Scientist: The target is 23S rRNA (pseudouridine1915-N3)-methyltransferase from Candidatus Thermoplasmatota.

Target sequence: MVVVLSGRPRRHYLELILDLSSRTRGLVRVTWGGARKADFYLDPEGMEVESTFFDEVLRRALMGREDIVFAVGPPEGFGERPKNAISLGKLTMQHDLAALVLVEQLYRAYCRMKGIPYEK

Starting minibinder: MSEEERRREKFEESVEIAAEIYVEAEKNGFELGDIILHTAFRRLSVALDVDKDEYAERFKEELRRRRRQ

Here is the predicted structure of the unmutated complex.
């Protein structure tokens, strides 16, 4: 699966994002720029999701023949906004933080699926 | 500036940035796990030759400072 960012995150956010991504051994990949059709968009007004949503997304990514795509940031890099807008919370986050939170949630789901302890 | 002073400055910068990110997420209702601390330490420890326990303690101190704001 792929997390597509509209622009390159600030260095310290990017370092954390890429480290979390790499811990999934290629299941969760992160890119920025380029136009791609997204399956889900992060939007504070979208459908609020819980941890079970991420569990299902990762399960589908392991079984599917196509990459599941999340989009983070302003929509001009992604074409039309899809109807599958999701929310991590009602507060507006800057897109670097939103990307980090998304990838961290995906990593938590990866750990649950693989039986890896994830300490708080 | 000496090499030791430069290393210390980078160490403290890393602690401050990691704490800032953690608290910003907290303010938005997300508790980032210990993975953020561990990731920040691991990526900087190669360059800085830092003690893990010292980094964790400084991170906790910086979190307390930022939470009072």
């Amino acid at each position: 699966m792929v997390v597509v960012l509209s622009g390159r995150p600030r260095r310290h956010y990017l370092e954390l994002i890429l480290d979390l991504s790499s811990r999934t051994r290629g299941l969760v990949r992160v890119t920025w720029g380029g136009a791609r059709k997204a399956d889900f968009y992060l939007d504070p007004e979208g459908m609020e999701v819980e941890s079970t949503f991420f569990d299902e997304v990762l399960r589908r990514a392991l079984m599917g023949r196509e990459d599941i795509v999340f989009a983070v940031g302003p929509p001009e890099g992604f074409g039309e906004r899809p109807k599958n807008a999701i929310s991590l919370g009602k507060l507006t986050m800057q897109h670097d933080l939103a990307a980090l939170v998304l990838v961290e949630q995906l990593y938590r789901a990866y750990c649950r699926m693989k039986g890896i302890p994830y300490e708080k | 500036m000496s090499e030791e002073e430069r290393r210390r400055e980078k160490f403290e910068e890393s602690v401050e940035i990691a704490a800032e990110i953690y608290v910003e997420a907290e303010k938005n209702g997300f508790e980032l796990g210990d993975i953020i601390l561990h990731t920040a330490f691991r990526r900087l420890s190669v360059a800085l030759d830092v003690d893990k326990d010292e980094y964790a303690e400084r991170f906790k101190e910086e979190l307390r400072r930022r939470r009072r704001q």

All structures and outcomes here are computed predictions, with nothing measured experimentally.

The first step is T39I, in the binder's second helix. What happens?

Colleague: It is predicted to stabilize the complex, and it is carried forward. Threonine touches target L16 and D19 and hydrogen bonds to D19. Isoleucine gives up that bond but also reaches target L20 and R23. Covering more of this leucine-lined helix probably outweighs the lost polar contact.

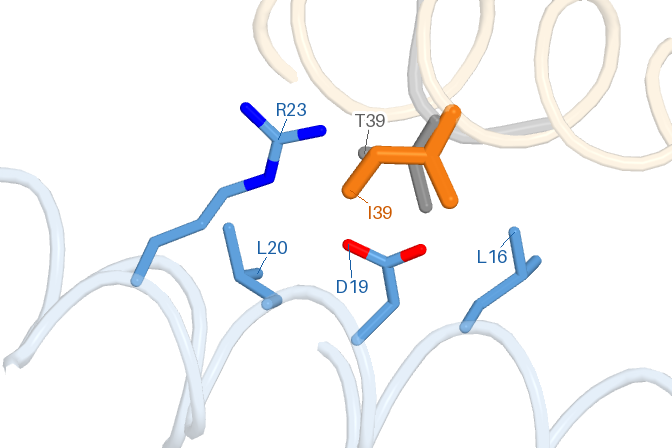
T39I beside target L16, D19, L20 and R23, with the old side chain gray, the new one orange and target residues blue. Throughout, dashed lines are the polar contacts of just the one model drawn; some don't hold up in repeat predictions, and the text doesn't count them.

Scientist: What about I36M, a turn earlier in that helix?

Colleague: Predicted affinity is much lower. Isoleucine rests against target L16, whereas methionine reaches toward target L20 and L100, and binder G33 loses its backbone hydrogen bond to target E104. The longer side chain may unsettle the neighboring loop. I36 stays.

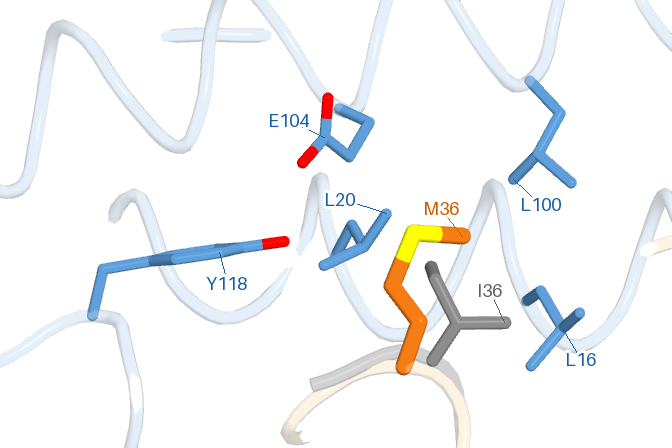
I36M with target L16, L20, L100, E104 and Y118.

Scientist: And A40L, also in the second helix?

Colleague: That is a better predicted binder, and T39I/A40L becomes the best design so far. Alanine only grazes target L16, while leucine is long enough to settle against it. The gain plausibly comes from burying more nonpolar surface.

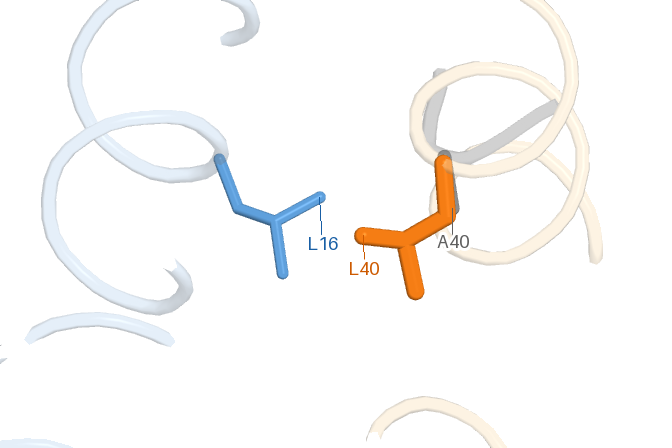
A40L next to target L16.

Scientist: How does N28H fare, in the first helix?

Colleague: It is predicted to diminish binding sharply, so it is dropped. Asparagine lies against target L91 and M93. With histidine, the binder has no reliable placement on the target, so there are no new contacts to compare. The ring may be too bulky here.

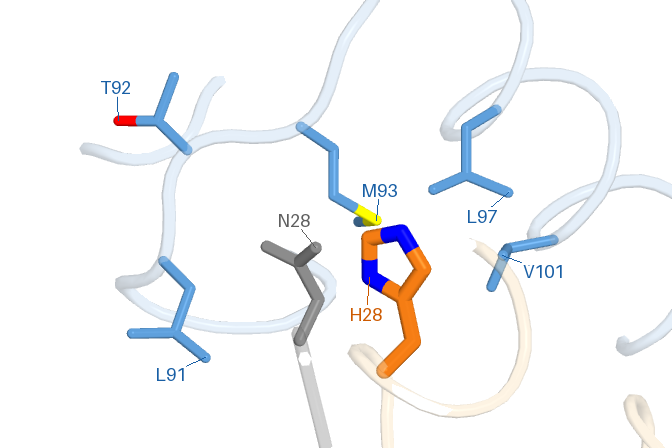
N28H overlaid on the earlier design's pose, near target L91, T92, M93 and L97.

Scientist: What does I21N do in the same helix?

Colleague: It makes a far poorer predicted binder, and isoleucine stays. I21 leans on the aromatic ring of target Y13, and the asparagine variant gives no trustworthy bound structure. A polar amide is probably a poor substitute for hydrocarbon against that ring.

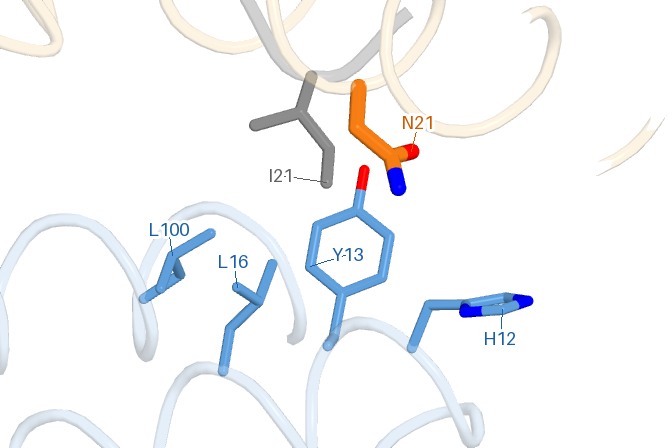
I21N overlaid on the earlier design's pose, with target H12, Y13, L16 and L100.

Scientist: Back at binder position 39, what about I39Y?

Colleague: The edit is predicted to destabilize the complex severely. Isoleucine covers target L16, D19 and L20. Tyrosine keeps L16 but turns toward target E15, touching it and forming a hydrogen bond. The ring seems not to fit the space isoleucine fills, so I39 remains.

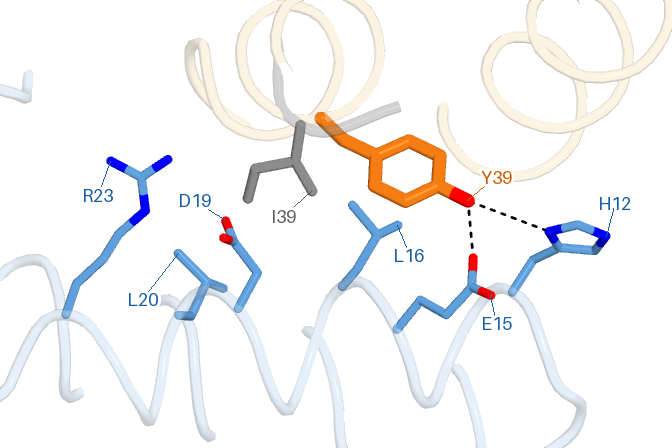
I39Y among target E15, L16, D19 and L20.

Scientist: And G33M, in the loop between the binder's first two helices?

Colleague: Predicted affinity falls steeply, and the edit is discarded. The glycine backbone hydrogen bonds to target E104, while the methionine variant cannot be placed with confidence. Glycine permits close approaches and unusual backbone angles, and this loop may need either.

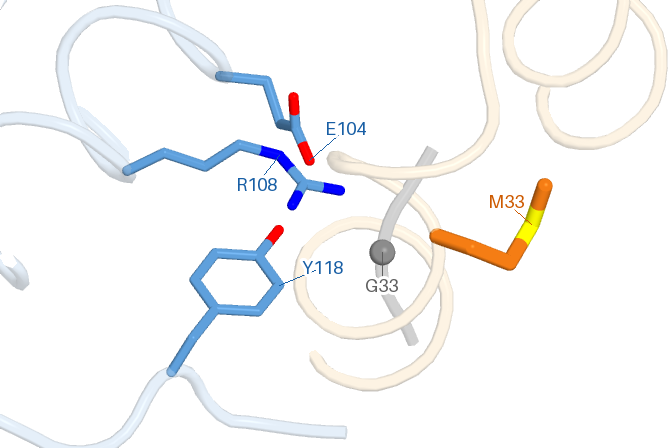
G33M overlaid on the earlier design's pose, near target E104, R108 and Y118.

Scientist: What comes of I17G, in the first helix?

Colleague: It is a poorer predicted binder. Isoleucine sits against target H12, which glycine hardly reaches. Losing that contact probably matters, and glycine also tends to loosen helices. T39I/A40L remains the best design so far.

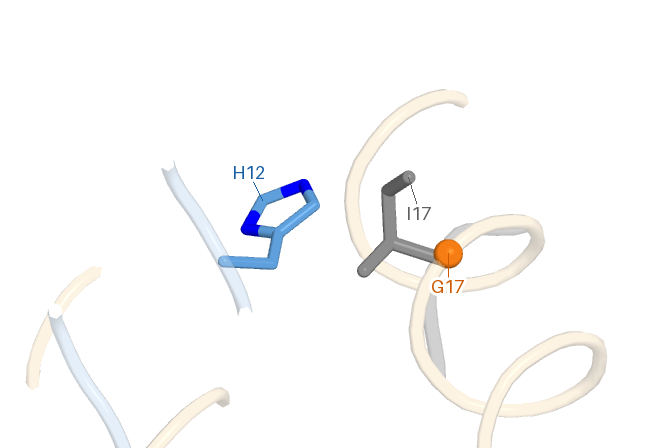
I17G beside target H12.

Scientist: How about F30Y, in the loop?

Colleague: That is predicted to boost binding, making F30Y/T39I/A40L the best design so far. Phenylalanine touches target L88, M93 and V101. Tyrosine leaves L88 and M93, keeps V101, meets target Q105, and hydrogen bonds to target E104, Q105 and R108. Its hydroxyl can both donate and accept hydrogen bonds, which likely suits this polar patch. Binder E24 also gains a salt bridge to target R10, a hydrogen bond to target Y13 and contact with target L97, so the benefit may extend beyond the loop.

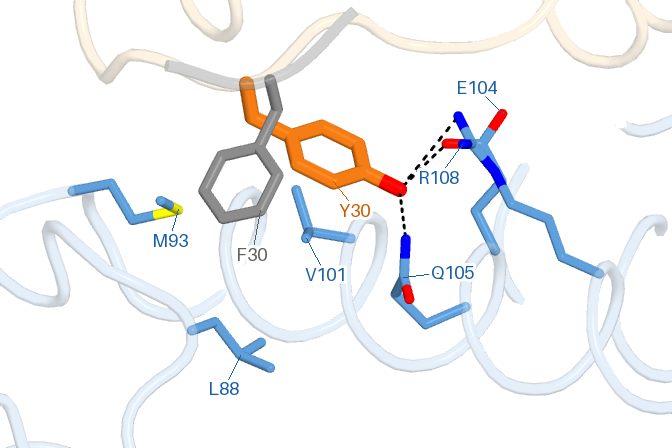
F30Y with target L88, M93, V101, E104, Q105 and R108.

Scientist: What does N28H do with that tyrosine present?

Colleague: Predicted affinity is again much lower, so N28 stays. Asparagine now lies against target M93 and L97. Histidine touches target L91 and M93 and hydrogen bonds to the backbone of target T92, but binder E24 loses its links to target R10 and Y13. Making room for the ring may cost the first helix more than the new bond returns.

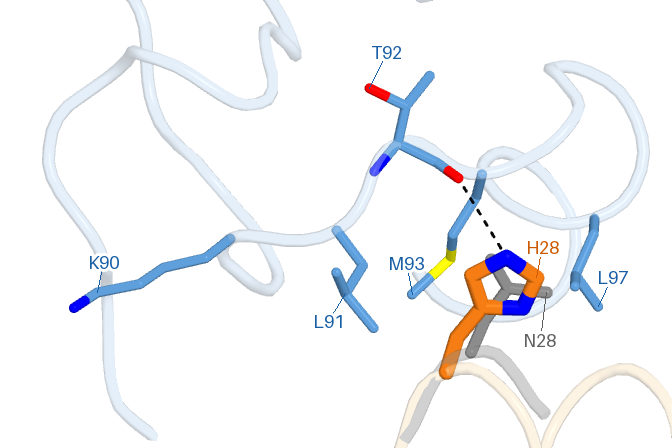
N28H near target L91, T92, M93 and L97.

Scientist: And A47K, farther along the second helix?

Colleague: Predicted affinity is essentially unchanged, and the edit is not kept. Alanine has no consistent contact with the target. Lysine brings a positive charge near target R11, and binder I35 loses its backbone hydrogen bond to target Y118, with no evident cost. Position 47 is probably peripheral enough to tolerate the change.

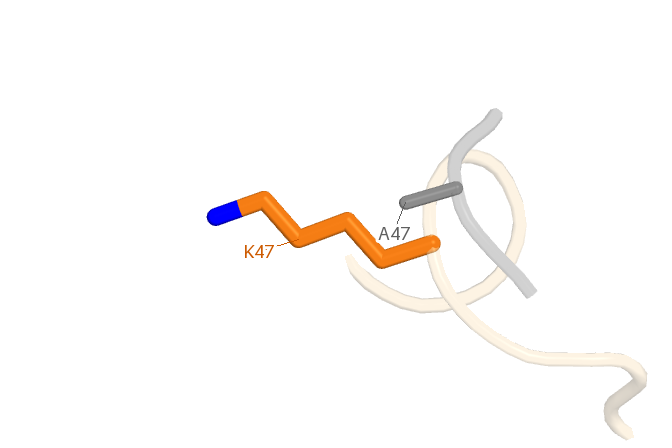
A47K, with no target residue close enough to be drawn.

Scientist: What happens with E31D, in the loop?

Colleague: It is predicted to destabilize the complex, so glutamate stays. Both residues hydrogen bond to target R108 through their backbone, so the direct contact doesn't explain the result. However, binder Y30 loses its bond to R108, and binder I35 its bond to target Y118. The shorter side chain may alter how the loop sits.

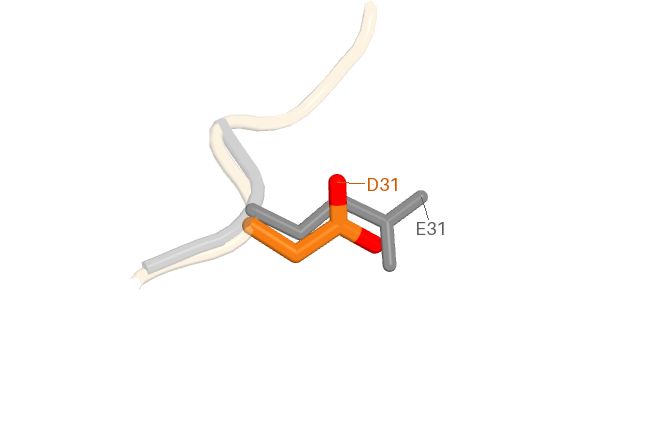
E31D, with no target residue near enough to be shown.

Scientist: How does I17G fare in the current design?

Colleague: Once more it is predicted to diminish binding, and it is set aside. Contact with target H12 nearly vanishes, as before, and this time binder E24 also loses its salt bridge to target R10. Seeing the decline in both backgrounds supports keeping a substantial side chain at 17.

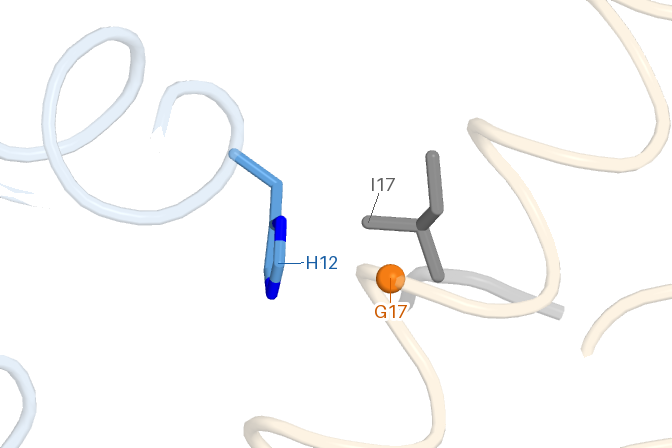
I17G and target H12.

Scientist: What about E24I, in the first helix?

Colleague: That is a much poorer predicted binder, so E24 remains. Glutamate pairs with target R10, hydrogen bonds to target Y13 and touches target L97. The isoleucine variant has no dependable bound arrangement. It can supply neither the charge nor the hydrogen bond, which likely accounts for the loss.

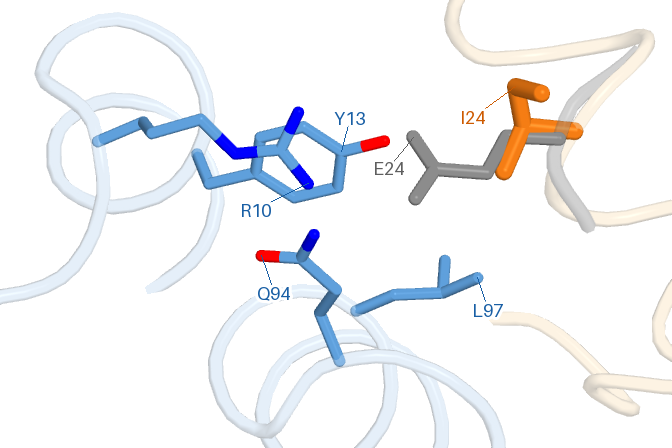
E24I overlaid on the earlier design's pose, with target R10, Y13, Q94 and L97.

Scientist: And Y30V, in the loop?

Colleague: Predicted affinity is lower, and tyrosine is retained. Valine still touches target V101 but loses the contact with target Q105 and the hydrogen bonds to target E104, Q105 and R108. Together with the phenylalanine comparison, this suggests that the site rewards a long side chain with a polar tip.

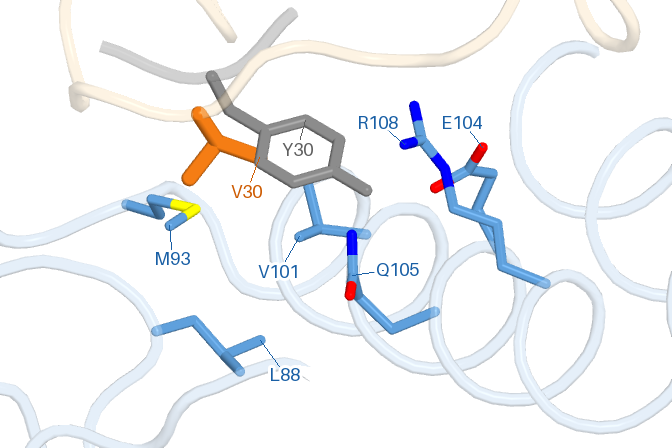
Y30V with target V101, E104, Q105 and R108.

Scientist: What does I39L do in the second helix?

Colleague: It is predicted to diminish binding greatly, so isoleucine stays. Leucine keeps target L16, D19 and L20 and adds R23, so its own contacts don't explain the drop. Elsewhere, binder I35 loses target R23 and its backbone bond to target Y118, and binder Y30 loses its bond to target R108. Shape may be the issue, since isoleucine, like the original threonine, branches next to the backbone, while leucine and tyrosine do not.

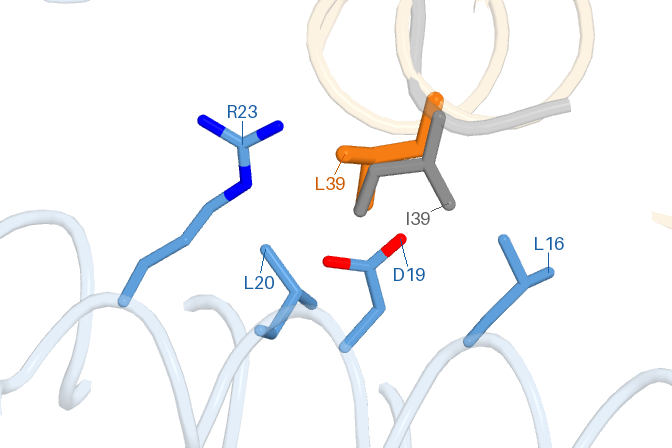
I39L beside target L16, D19, L20 and R23.

Scientist: How about E24R, in the first helix?

Colleague: The edit is predicted to destabilize the complex strongly and is not kept. Arginine still hydrogen bonds to target Y13, but it loses target L97 and puts a positive charge beside target R10, where glutamate makes a salt bridge. Taken with E24I, this points to the negative charge as an important feature.

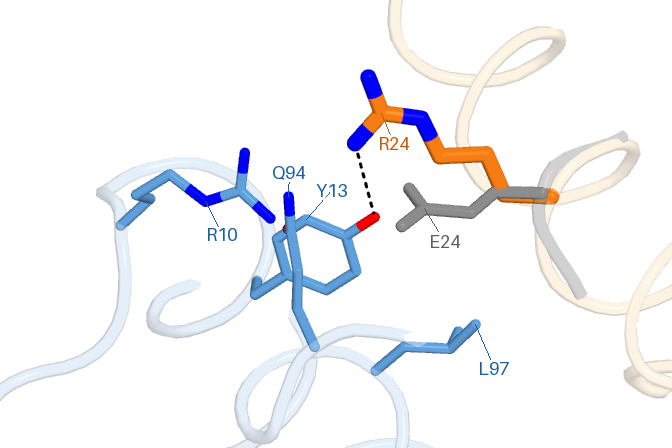
E24R with target R10, Y13, Q94 and L97.

Scientist: And the neighboring A25L?

Colleague: Predicted affinity is far lower, so alanine remains. A25 only brushes target L97, and with leucine no convincing bound structure emerges. The same substitution helps at binder position 40, but here there may be no room. A light contact need not mean an empty pocket.

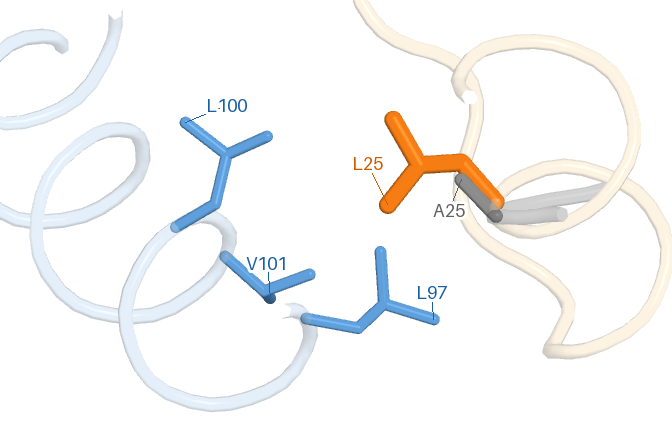
A25L overlaid on the earlier design's pose, near target L97, L100 and V101.

Scientist: Which design is best overall?

Colleague: F30Y/T39I/A40L. It is a far better predicted binder than the starting design, and its interface is modelled with confidence.

Final sequence: MSEEERRREKFEESVEIAAEIYVEAEKNGYELGDIILHILFRRLSVALDVDKDEYAERFKEELRRRRRQ

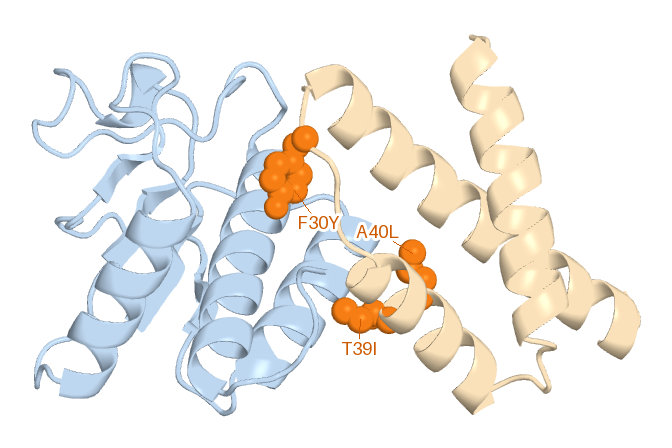
The whole final complex, with the target pale blue, the binder pale orange and side chains that differ from the start as orange spheres.

Scientist: So what does this target want from a binder?

Colleague: The predictions favor closely fitted nonpolar side chains in the binder's second helix. I36, I39 and L40 gather around target L16, with I39 also covering target D19 and L20. Binder I35 meets target L20, R23, Y107 and Y118, and binder R43 pairs with target D19, though neither position is varied here.

In the first helix, they favor hydrophobic residues at 17 and 21 against target H12 and Y13, and glutamate at 24 facing target R10. Alanine at 25 and asparagine at 28 suit the apparently tight space near target M93 and L97.

In the loop, they favor tyrosine at 30 to bond with target E104, Q105 and R108, along with glutamate at 31 and glycine at 33, whose backbones bond to target R108 and E104, respectively.

They disfavor extra bulk at binder positions 25, 28 and 33, smaller side chains at 17, 30 and 31, a polar amide at 21, and removing or reversing the charge at 24. Even swaps between similar hydrophobic residues at 36 and 39 are predicted to diminish binding sharply, so shape appears to matter as well as chemistry.